# Side-chain changes in a nanobody designed against an RRM domain

The target was an RRM domain-containing protein from Laurasiatheria, possibly represented by a single domain: RPPDLPLEKPVPDYLPNYILFLNNLPEETNKMMLSMLFNQFPGFKEVHLVPGRHDIAFVEFENDGQARAARDALQGFKITPSHAMKITYAKK

The starting binder was a nanobody of 122 residues: QVQLQESGGGLVQAGGSLRLSCAVSGSVYIILRMDWYRQAPGKQRELVASLNMLGFTTYADSVKGRFTITRDNAKNTVYLQMNSLKPEDTAVYYCHAEILRSASSAGTYDYWGQGTQVTVSS

Here is the predicted structure of the unmutated complex.
Amino acid sequence: RPPDLPLEKPVPDYLPNYILFLNNLPEETNKMMLSMLFNQFPGFKEVHLVPGRHDIAFVEFENDGQARAARDALQGFKITPSHAMKITYAKK
Amino acid sequence: QVQLQESGGGLVQAGGSLRLSCAVSGSVYIILRMDWYRQAPGKQRELVASLNMLGFTTYADSVKGRFTITRDNAKNTVYLQMNSLKPEDTAVYYCHAEILRSASSAGTYDYWGQGTQVTVSS
Repeated sequence: RPPDLPLEKPVPDYLPNYILFLNNLPEETNKMMLSMLFNQFPGFKEVHLVPGRHDIAFVEFENDGQARAARDALQGFKITPSHAMKITYAKK
Repeated sequence: QVQLQESGGGLVQAGGSLRLSCAVSGSVYIILRMDWYRQAPGKQRELVASLNMLGFTTYADSVKGRFTITRDNAKNTVYLQMNSLKPEDTAVYYCHAEILRSASSAGTYDYWGQGTQVTVSS
């Protein structure tokens, strides 16, 4: 390795982040629906949809502790009995 | 503790209607999803209808167009309007809820009611 022993860089998707990445969303999911859910958690700021991708969204919080709390509370939430929402940390 | 209480079951002639209710009480922060299941004698429990807080609904094919799930958020109550009933709809109907108990909980919890009998005579 080069002269410095580099620290193992965390993959951005593993690091705590104030932005959550949602996936496995039903086709009819919209910003207002997700905002109504996430607004019930402290520190919620905004939902961002991705044009052309109905199955994903990003949710921004004031800090990573608040994002973690929401992620932990809603992990495995079944939008339908057969369809669980998946929540991870967003890539920076 | 969270409790689910069903009501509205009974005996009805084929072609008739019933409305089931399920009231949720206890320590509830968010009701994420409410479902109706049914179980006829000797059969597996099956999903009938589902409604979540985002507004998504799911219906079993056998009840589409005849049954409608709705909710009253102020009362933490879900309803199943059952129209054009058939003898095949005879079963015990169970309410189910997926609930978030607090903003800081780790995960969600599943709760079931005791069931209400629906009997459809020909």

The site combined helical target residues, including Met33, Leu37, Gln40, Ala73 and Leu74, with loops carrying Pro26, Phe41 and the stretch from Phe77 to Pro81. All three of the nanobody's binding loops, CDR1 to CDR3, contacted this largely nonpolar surface. Numbering is sequential along each chain and follows no antibody scheme.

None of these binders was made or assayed; all structures and outcomes were computed. Each trial mutated the incumbent, the best design up to that point, and was compared with it.

## Trial 1. Positions 58 and 107

Mutating threonine 58 to alanine and glycine 107 to alanine was computed to be strongly unfavorable. In CDR2, Thr58 had only grazed target Thr80, while Gly107 in CDR3 had formed a backbone hydrogen bond with target Asp72. The variant could not be placed reliably. Even a methyl group might crowd so close a backbone approach, although the two mutations could not be separated.

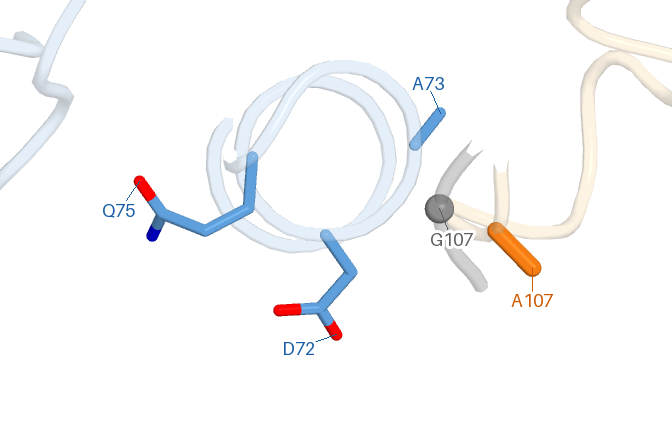
Glycine 107 to alanine, overlaid on the earlier pose, with the old residue in gray, the new in orange and target Asp72, Ala73 and Gln75 in blue. Here and below, any dashes link polar atoms that lie close in one sampled model; some don't hold up in repeat predictions, and the text doesn't count them.

## Trial 2. Positions 29 and 106

Tyrosine 29 to phenylalanine, with alanine 106 to lysine, was predicted to strengthen binding, and the variant became the incumbent. In CDR1, Tyr29 had hydrogen-bonded to the backbone of target Gln40; Phe29 instead lay against Gln40 and Phe41. Lys106 in CDR3, like the alanine, only brushed target Asp72.

Elsewhere, binder Asn52 and Leu54 gained contact with target Phe77, and binder Phe56 with Thr80. Binder Arg33 lost its hydrogen bond to the backbone of target Lys78, and both it and framework Leu47 left Pro81. Nonpolar packing may have outweighed the lost hydrogen bonds, but the credit belonged to the pair.

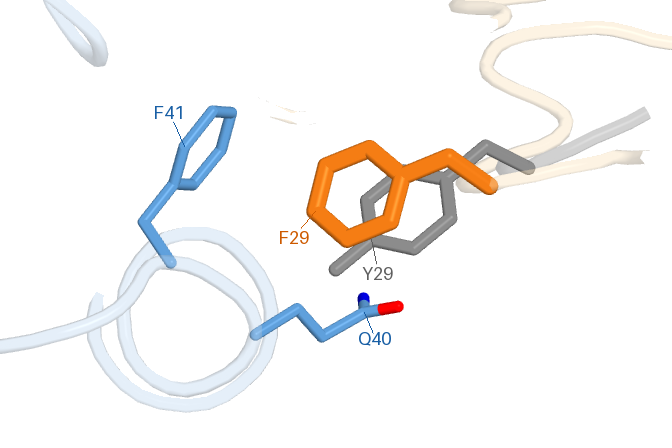
Tyrosine 29 to phenylalanine beside target Gln40 and Phe41.

## Trial 3. Positions 30 and 32

With isoleucine 30 to valine and leucine 32 to tyrosine, both in CDR1, the modelled interaction became much weaker. Ile30 had rested on target Gln40 and Phe41, and Leu32 on Leu74 and Phe77. No dependable pose remained. Valine may have left a gap, or tyrosine may have been too bulky and polar for its hydrophobic neighbors.

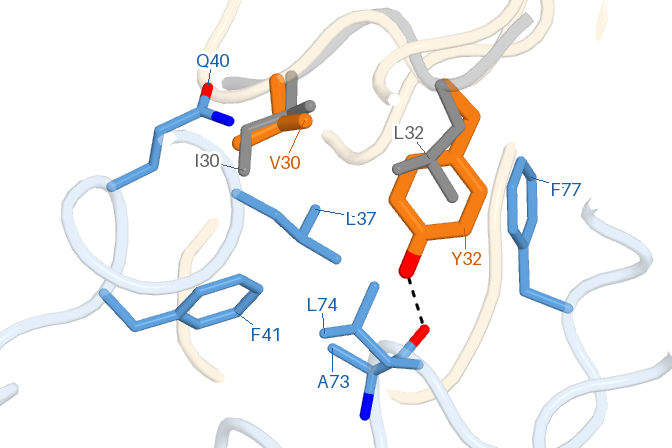
Isoleucine 30 to valine and leucine 32 to tyrosine near target Gln40, Phe41, Leu74 and Phe77.

## Trial 4. Positions 56 and 103

The variant carrying phenylalanine 56 to tyrosine and alanine 103 to glutamate was far inferior by the score. Phe56 in CDR2 had contacted target Pro26, Glu28, Met33, Ile79 and Thr80, and Ala103 in CDR3 had touched Pro42. The binding geometry became uncertain. Both mutations brought polar groups to packed surfaces, where shedding water may have been costly.

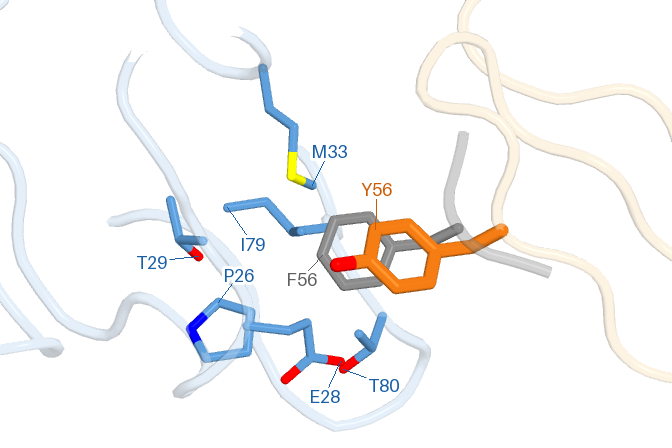
Phenylalanine 56 to tyrosine among target Pro26, Glu28, Met33, Ile79 and Thr80.

## Trial 5. Positions 32 and 54

Leucine 32 to isoleucine and leucine 54 to tyrosine gave what was expected to be a much weaker binder. Leu54 in CDR2 had nestled among target Met33, Leu37, Phe77 and Ile79, and Leu32 had met Phe77 as well. No convincing complex emerged. A larger ring at 54, or earlier branching at 32, may have spoiled the fit around that shared partner.

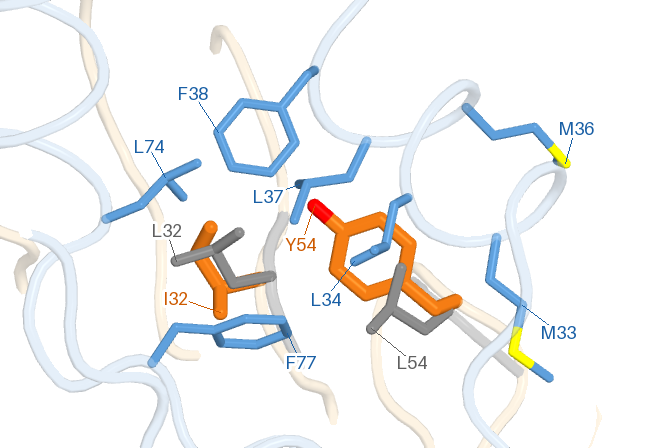
Leucine 32 to isoleucine and leucine 54 to tyrosine, overlaid on the earlier pose near target Met33, Leu37, Leu74 and Phe77.

## Trial 6. Position 58

Threonine 58 to aspartate was predicted to weaken binding. Both residues packed against target Pro81, so the contacts did not explain the result. One possibility is that a carboxylate was poorly suited to lying against a nonpolar proline ring.

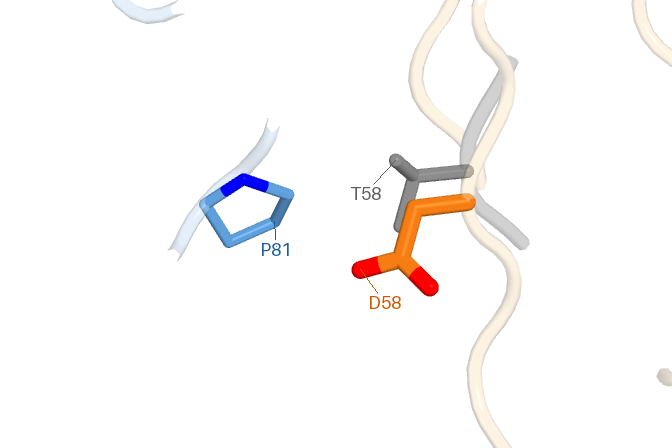
Threonine 58 to aspartate beside target Pro81.

## Trial 7. Positions 54 and 107

Leucine 54 to valine, combined with glycine 107 to asparagine, was computed to be unfavorable. The shorter Val54 kept target Met33 and Phe77 but no longer reached Leu37 or Ile79. Asn107 lost the backbone bond to target Asp72 and found no stable replacement.

Binder Leu32 also left target Leu74, and binder Phe56 traded Pro26 and Glu28 for Pro81. New contacts, from binder Asn52 to the backbone of target Lys78 and from binder Met53 to Gln40, apparently did not compensate.

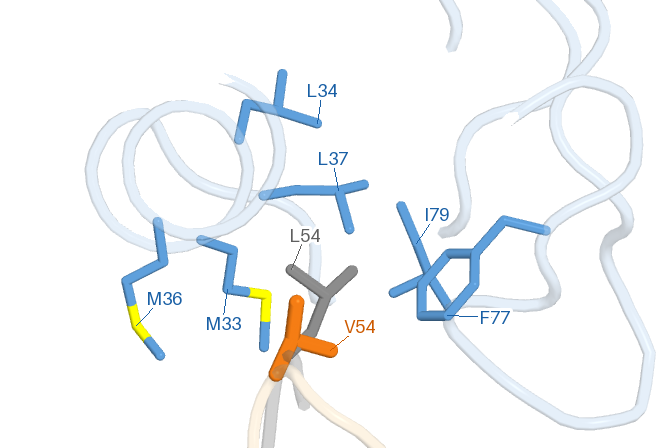
Leucine 54 to valine among target Met33, Leu37, Phe77 and Ile79.

## Trial 8. Positions 56 and 107

Predicted binding weakened sharply with phenylalanine 56 to leucine and glycine 107 to aspartate. The variant had no trustworthy pose. Leucine offered less surface to the target patch between Pro26 and Thr80, and Asp107 put a negative charge where glycine had bonded to target Asp72. Either could have contributed.

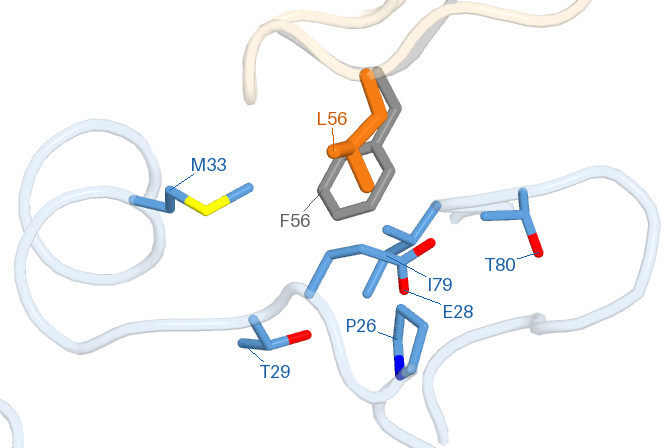
Phenylalanine 56 to leucine near target Pro26, Glu28, Met33, Ile79 and Thr80.

## Trial 9. Positions 30 and 54

Isoleucine 30 to leucine and leucine 54 to arginine produced a design far inferior by the score. Its position on the target was unresolved. The first mutation reshaped the side chain facing target Gln40 and Phe41. The second, chemically more drastic, introduced a long, charged residue where leucine had sat among hydrophobic ones, though its effect was not isolated.

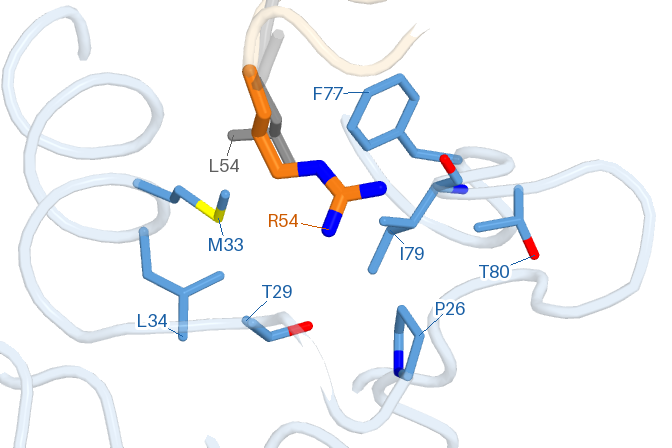
Leucine 54 to arginine, overlaid on the earlier pose near target Met33, Phe77 and Ile79.

## Trial 10. Positions 32 and 56

Leucine 32 to valine, with phenylalanine 56 to tyrosine, was computed to be highly unfavorable. Again no reliable pose was found. Valine may have been too short to span target Leu74 and Phe77. Tyr56 had now accompanied two large setbacks, which cast suspicion on its hydroxyl without proving it responsible.

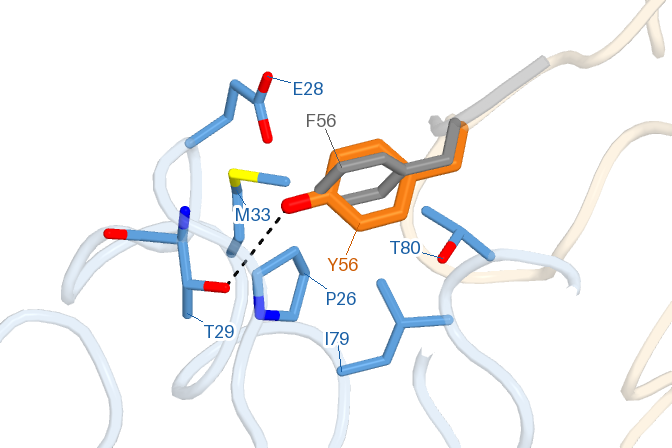
Phenylalanine 56 to tyrosine near target Pro26, Thr29, Met33 and Ile79.

## Trial 11. Positions 29 and 32

A much weaker binder was expected from phenylalanine 29 to tyrosine and leucine 32 to isoleucine. Phe29 had lain on target Gln40 and Phe41, and Leu32 on Leu74 and Phe77, but the variant's contacts could not be assigned. Because the starting design had bound in the model with Tyr29, the altered branching of Ile32 seemed the likelier cause.

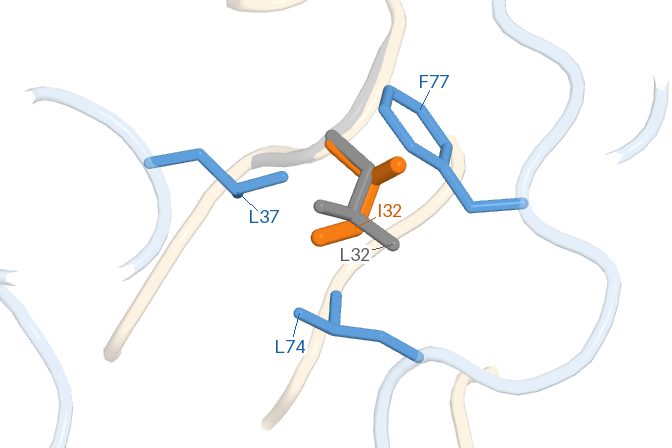
Leucine 32 to isoleucine, overlaid on the earlier pose beside target Leu37, Leu74 and Phe77.

## Trial 12. Position 33

Arginine 33 to threonine made the modelled interaction stronger and was carried forward. This CDR1 arginine had lacked a persistent target contact since trial 2, and threonine only skimmed target Phe77. Such slight contact explained little; the benefit may have come from removing a long, charged side chain with no partner.

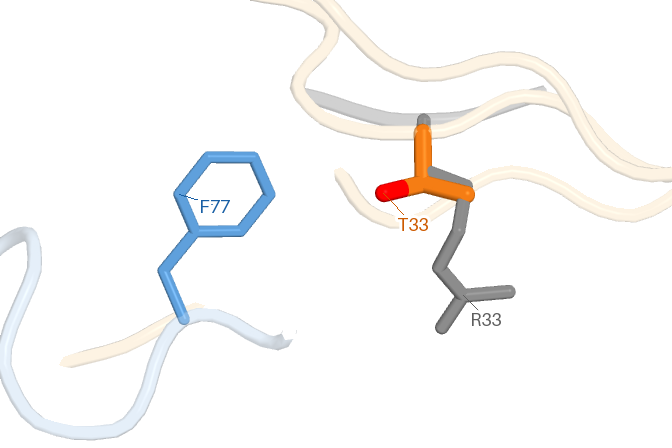
Arginine 33 to threonine beside target Phe77.

## Trial 13. Positions 54 and 107

Leucine 54 to valine and glycine 107 to tyrosine were together predicted to weaken binding greatly. No credible pose survived. Val54 had retained one in trial 7, suggesting that a bulky ring at the backbone contact with target Asp72 was especially disruptive, although the incumbent had changed in between.

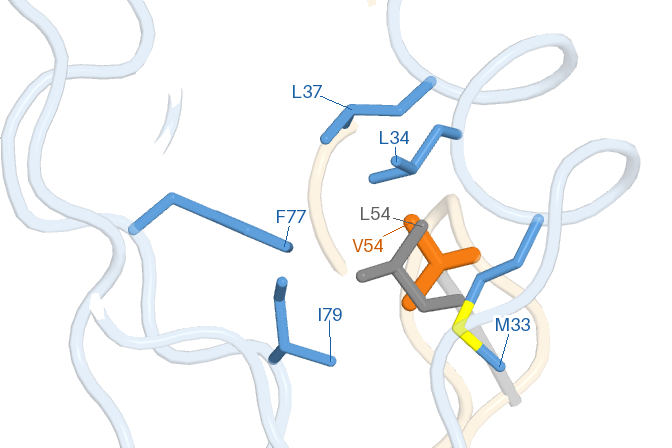
Leucine 54 to valine near target Met33, Leu37, Phe77 and Ile79.

## Trial 14. Positions 52 and 100

Asparagine 52 to serine, with leucine 100 to isoleucine, was markedly inferior by the score. Asn52 in CDR2 had packed against target Phe77 and hydrogen-bonded to the backbone of Ile79, while Leu100 in CDR3 had covered Ala73. The variant could not be positioned with confidence. Serine may have been too short for that bond, or isoleucine the wrong shape.

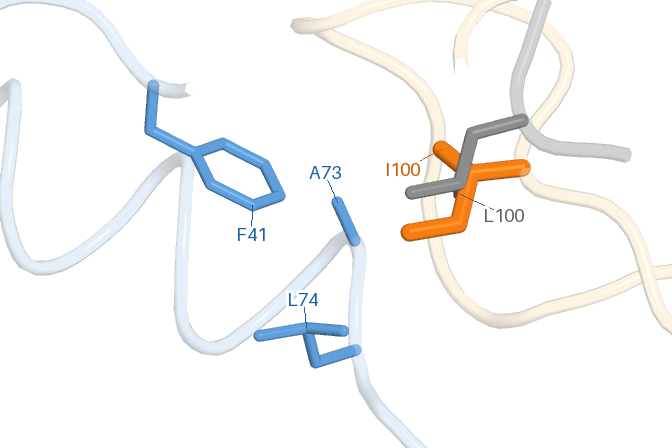
Leucine 100 to isoleucine near target Phe41, Ala73 and Leu74.

## Trial 15. Position 30

Isoleucine 30 to histidine was computed to be very unfavorable. This mutation alone replaced the packing against target Gln40 and Phe41 with an indeterminate pose. A flat, polar imidazole was presumably a poor substitute for a branched aliphatic side chain here.

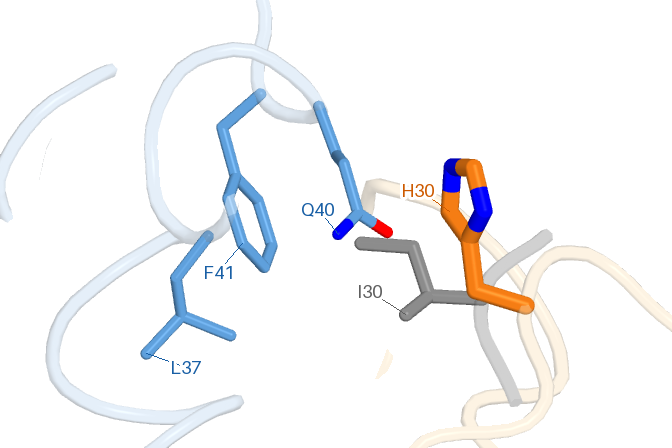
Isoleucine 30 to histidine near target Leu37, Gln40 and Phe41.

## Trial 16. Positions 53 and 103

Methionine 53 to isoleucine and alanine 103 to proline yielded what was expected to be a stronger binder, which became the incumbent. Met53 in CDR2 had only glanced off target Met36, Leu37 and Gln40, whereas Ile53 packed against Leu37 and Phe77. Pro103 kept the contact with target Pro42, and binder Ser105 gained a backbone hydrogen bond to target Ala73. Better hydrophobic filling and a stiffer CDR3 were both plausible contributors.

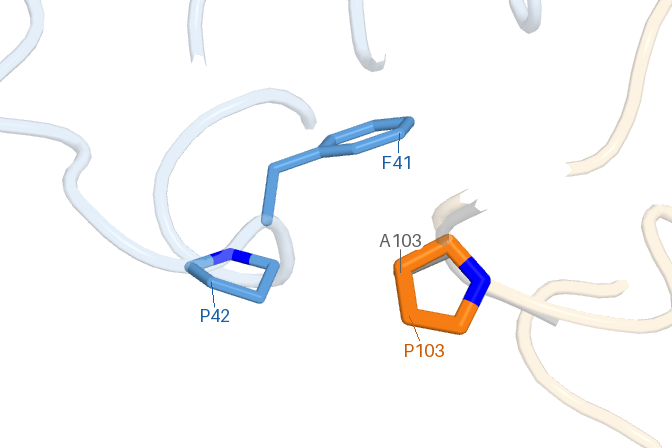
Alanine 103 to proline beside target Phe41 and Pro42.

## Trial 17. Positions 33 and 106

The modelled interaction grew far weaker with threonine 33 to serine and lysine 106 to serine. Ser33 lost the light touch on target Phe77, while Ser106, like lysine, scarcely met target Asp72. These small differences hardly accounted for the outcome. However, binder Leu32 lost target Leu74 and the bond from binder Ser105 to Ala73 disappeared, suggesting that one or both original residues supported their neighbors.

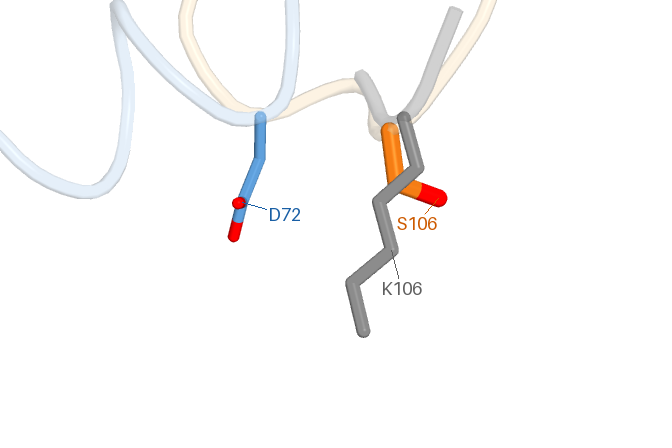
Lysine 106 to serine beside target Asp72.

## Trial 18. Positions 56 and 100

Phenylalanine 56 to leucine and leucine 100 to valine were predicted to weaken binding substantially. Val100 still touched target Ala73, but Leu56 kept only Met33, giving up Pro26, Glu28, Ile79 and Thr80. Binder Leu54 also lost target Phe77 and Ile79. The pattern suggested that the aromatic ring both covered its own patch and helped seat CDR2, although a contribution from Val100 could not be excluded.

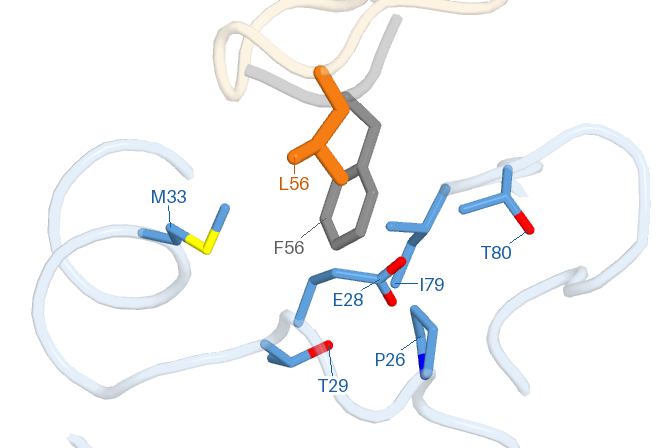
Phenylalanine 56 to leucine among target Pro26, Glu28, Met33, Ile79 and Thr80.

## The resulting design

The best design overall came from trial 16: QVQLQESGGGLVQAGGSLRLSCAVSGSVFIILTMDWYRQAPGKQRELVASLNILGFTTYADSVKGRFTITRDNAKNTVYLQMNSLKPEDTAVYYCHAEILRSPSSKGTYDYWGQGTQVTVSS

It carried tyrosine 29 to phenylalanine, arginine 33 to threonine, methionine 53 to isoleucine, alanine 103 to proline and alanine 106 to lysine. It was far superior to the starting design by the score, and its interface was predicted with confidence.

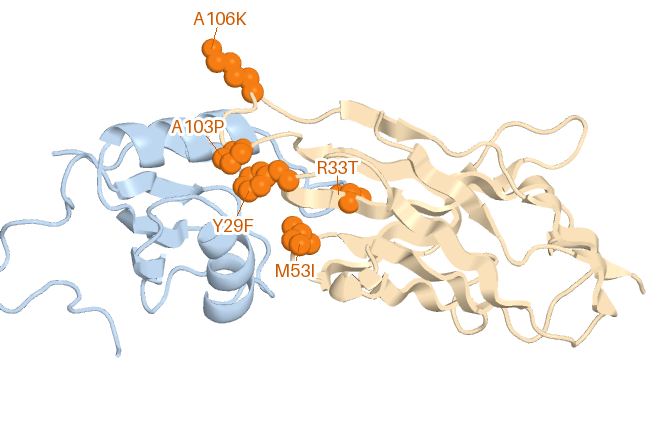
The final complex, with the target in pale blue, the binder in pale orange and the side chains that differ from the start as orange spheres.

## What the target asks of a binder

The predictions favored closely fitted hydrophobic side chains. Binder Leu32, Ile53 and Leu54 converged on target Phe77, Phe29 and Ile30 covered target Gln40 and Phe41, and the ring of Phe56 spanned the patch from Pro26 to Ile79 and Thr80. In CDR3, Leu100 and Pro103 rested on target Ala73 and Pro42.

The favored polar contacts involved the target's backbone: binder Asn52 bonded to Ile79, and the main chain of Ser105 and Gly107 to Ala73 and Asp72. Position 107 appeared best left without a side chain. Threonine was preferred to arginine at binder position 33, and both winning trials that changed CDR3 left it with Lys106.

The clearest substitutions to avoid, each tested alone, were histidine at 30 and aspartate at 58. Paired mutations also argued against shortening, rebranching or adding polarity to the side chains at 32, 54 and 56, where the predictions appeared to depend on shape as much as on hydrophobicity.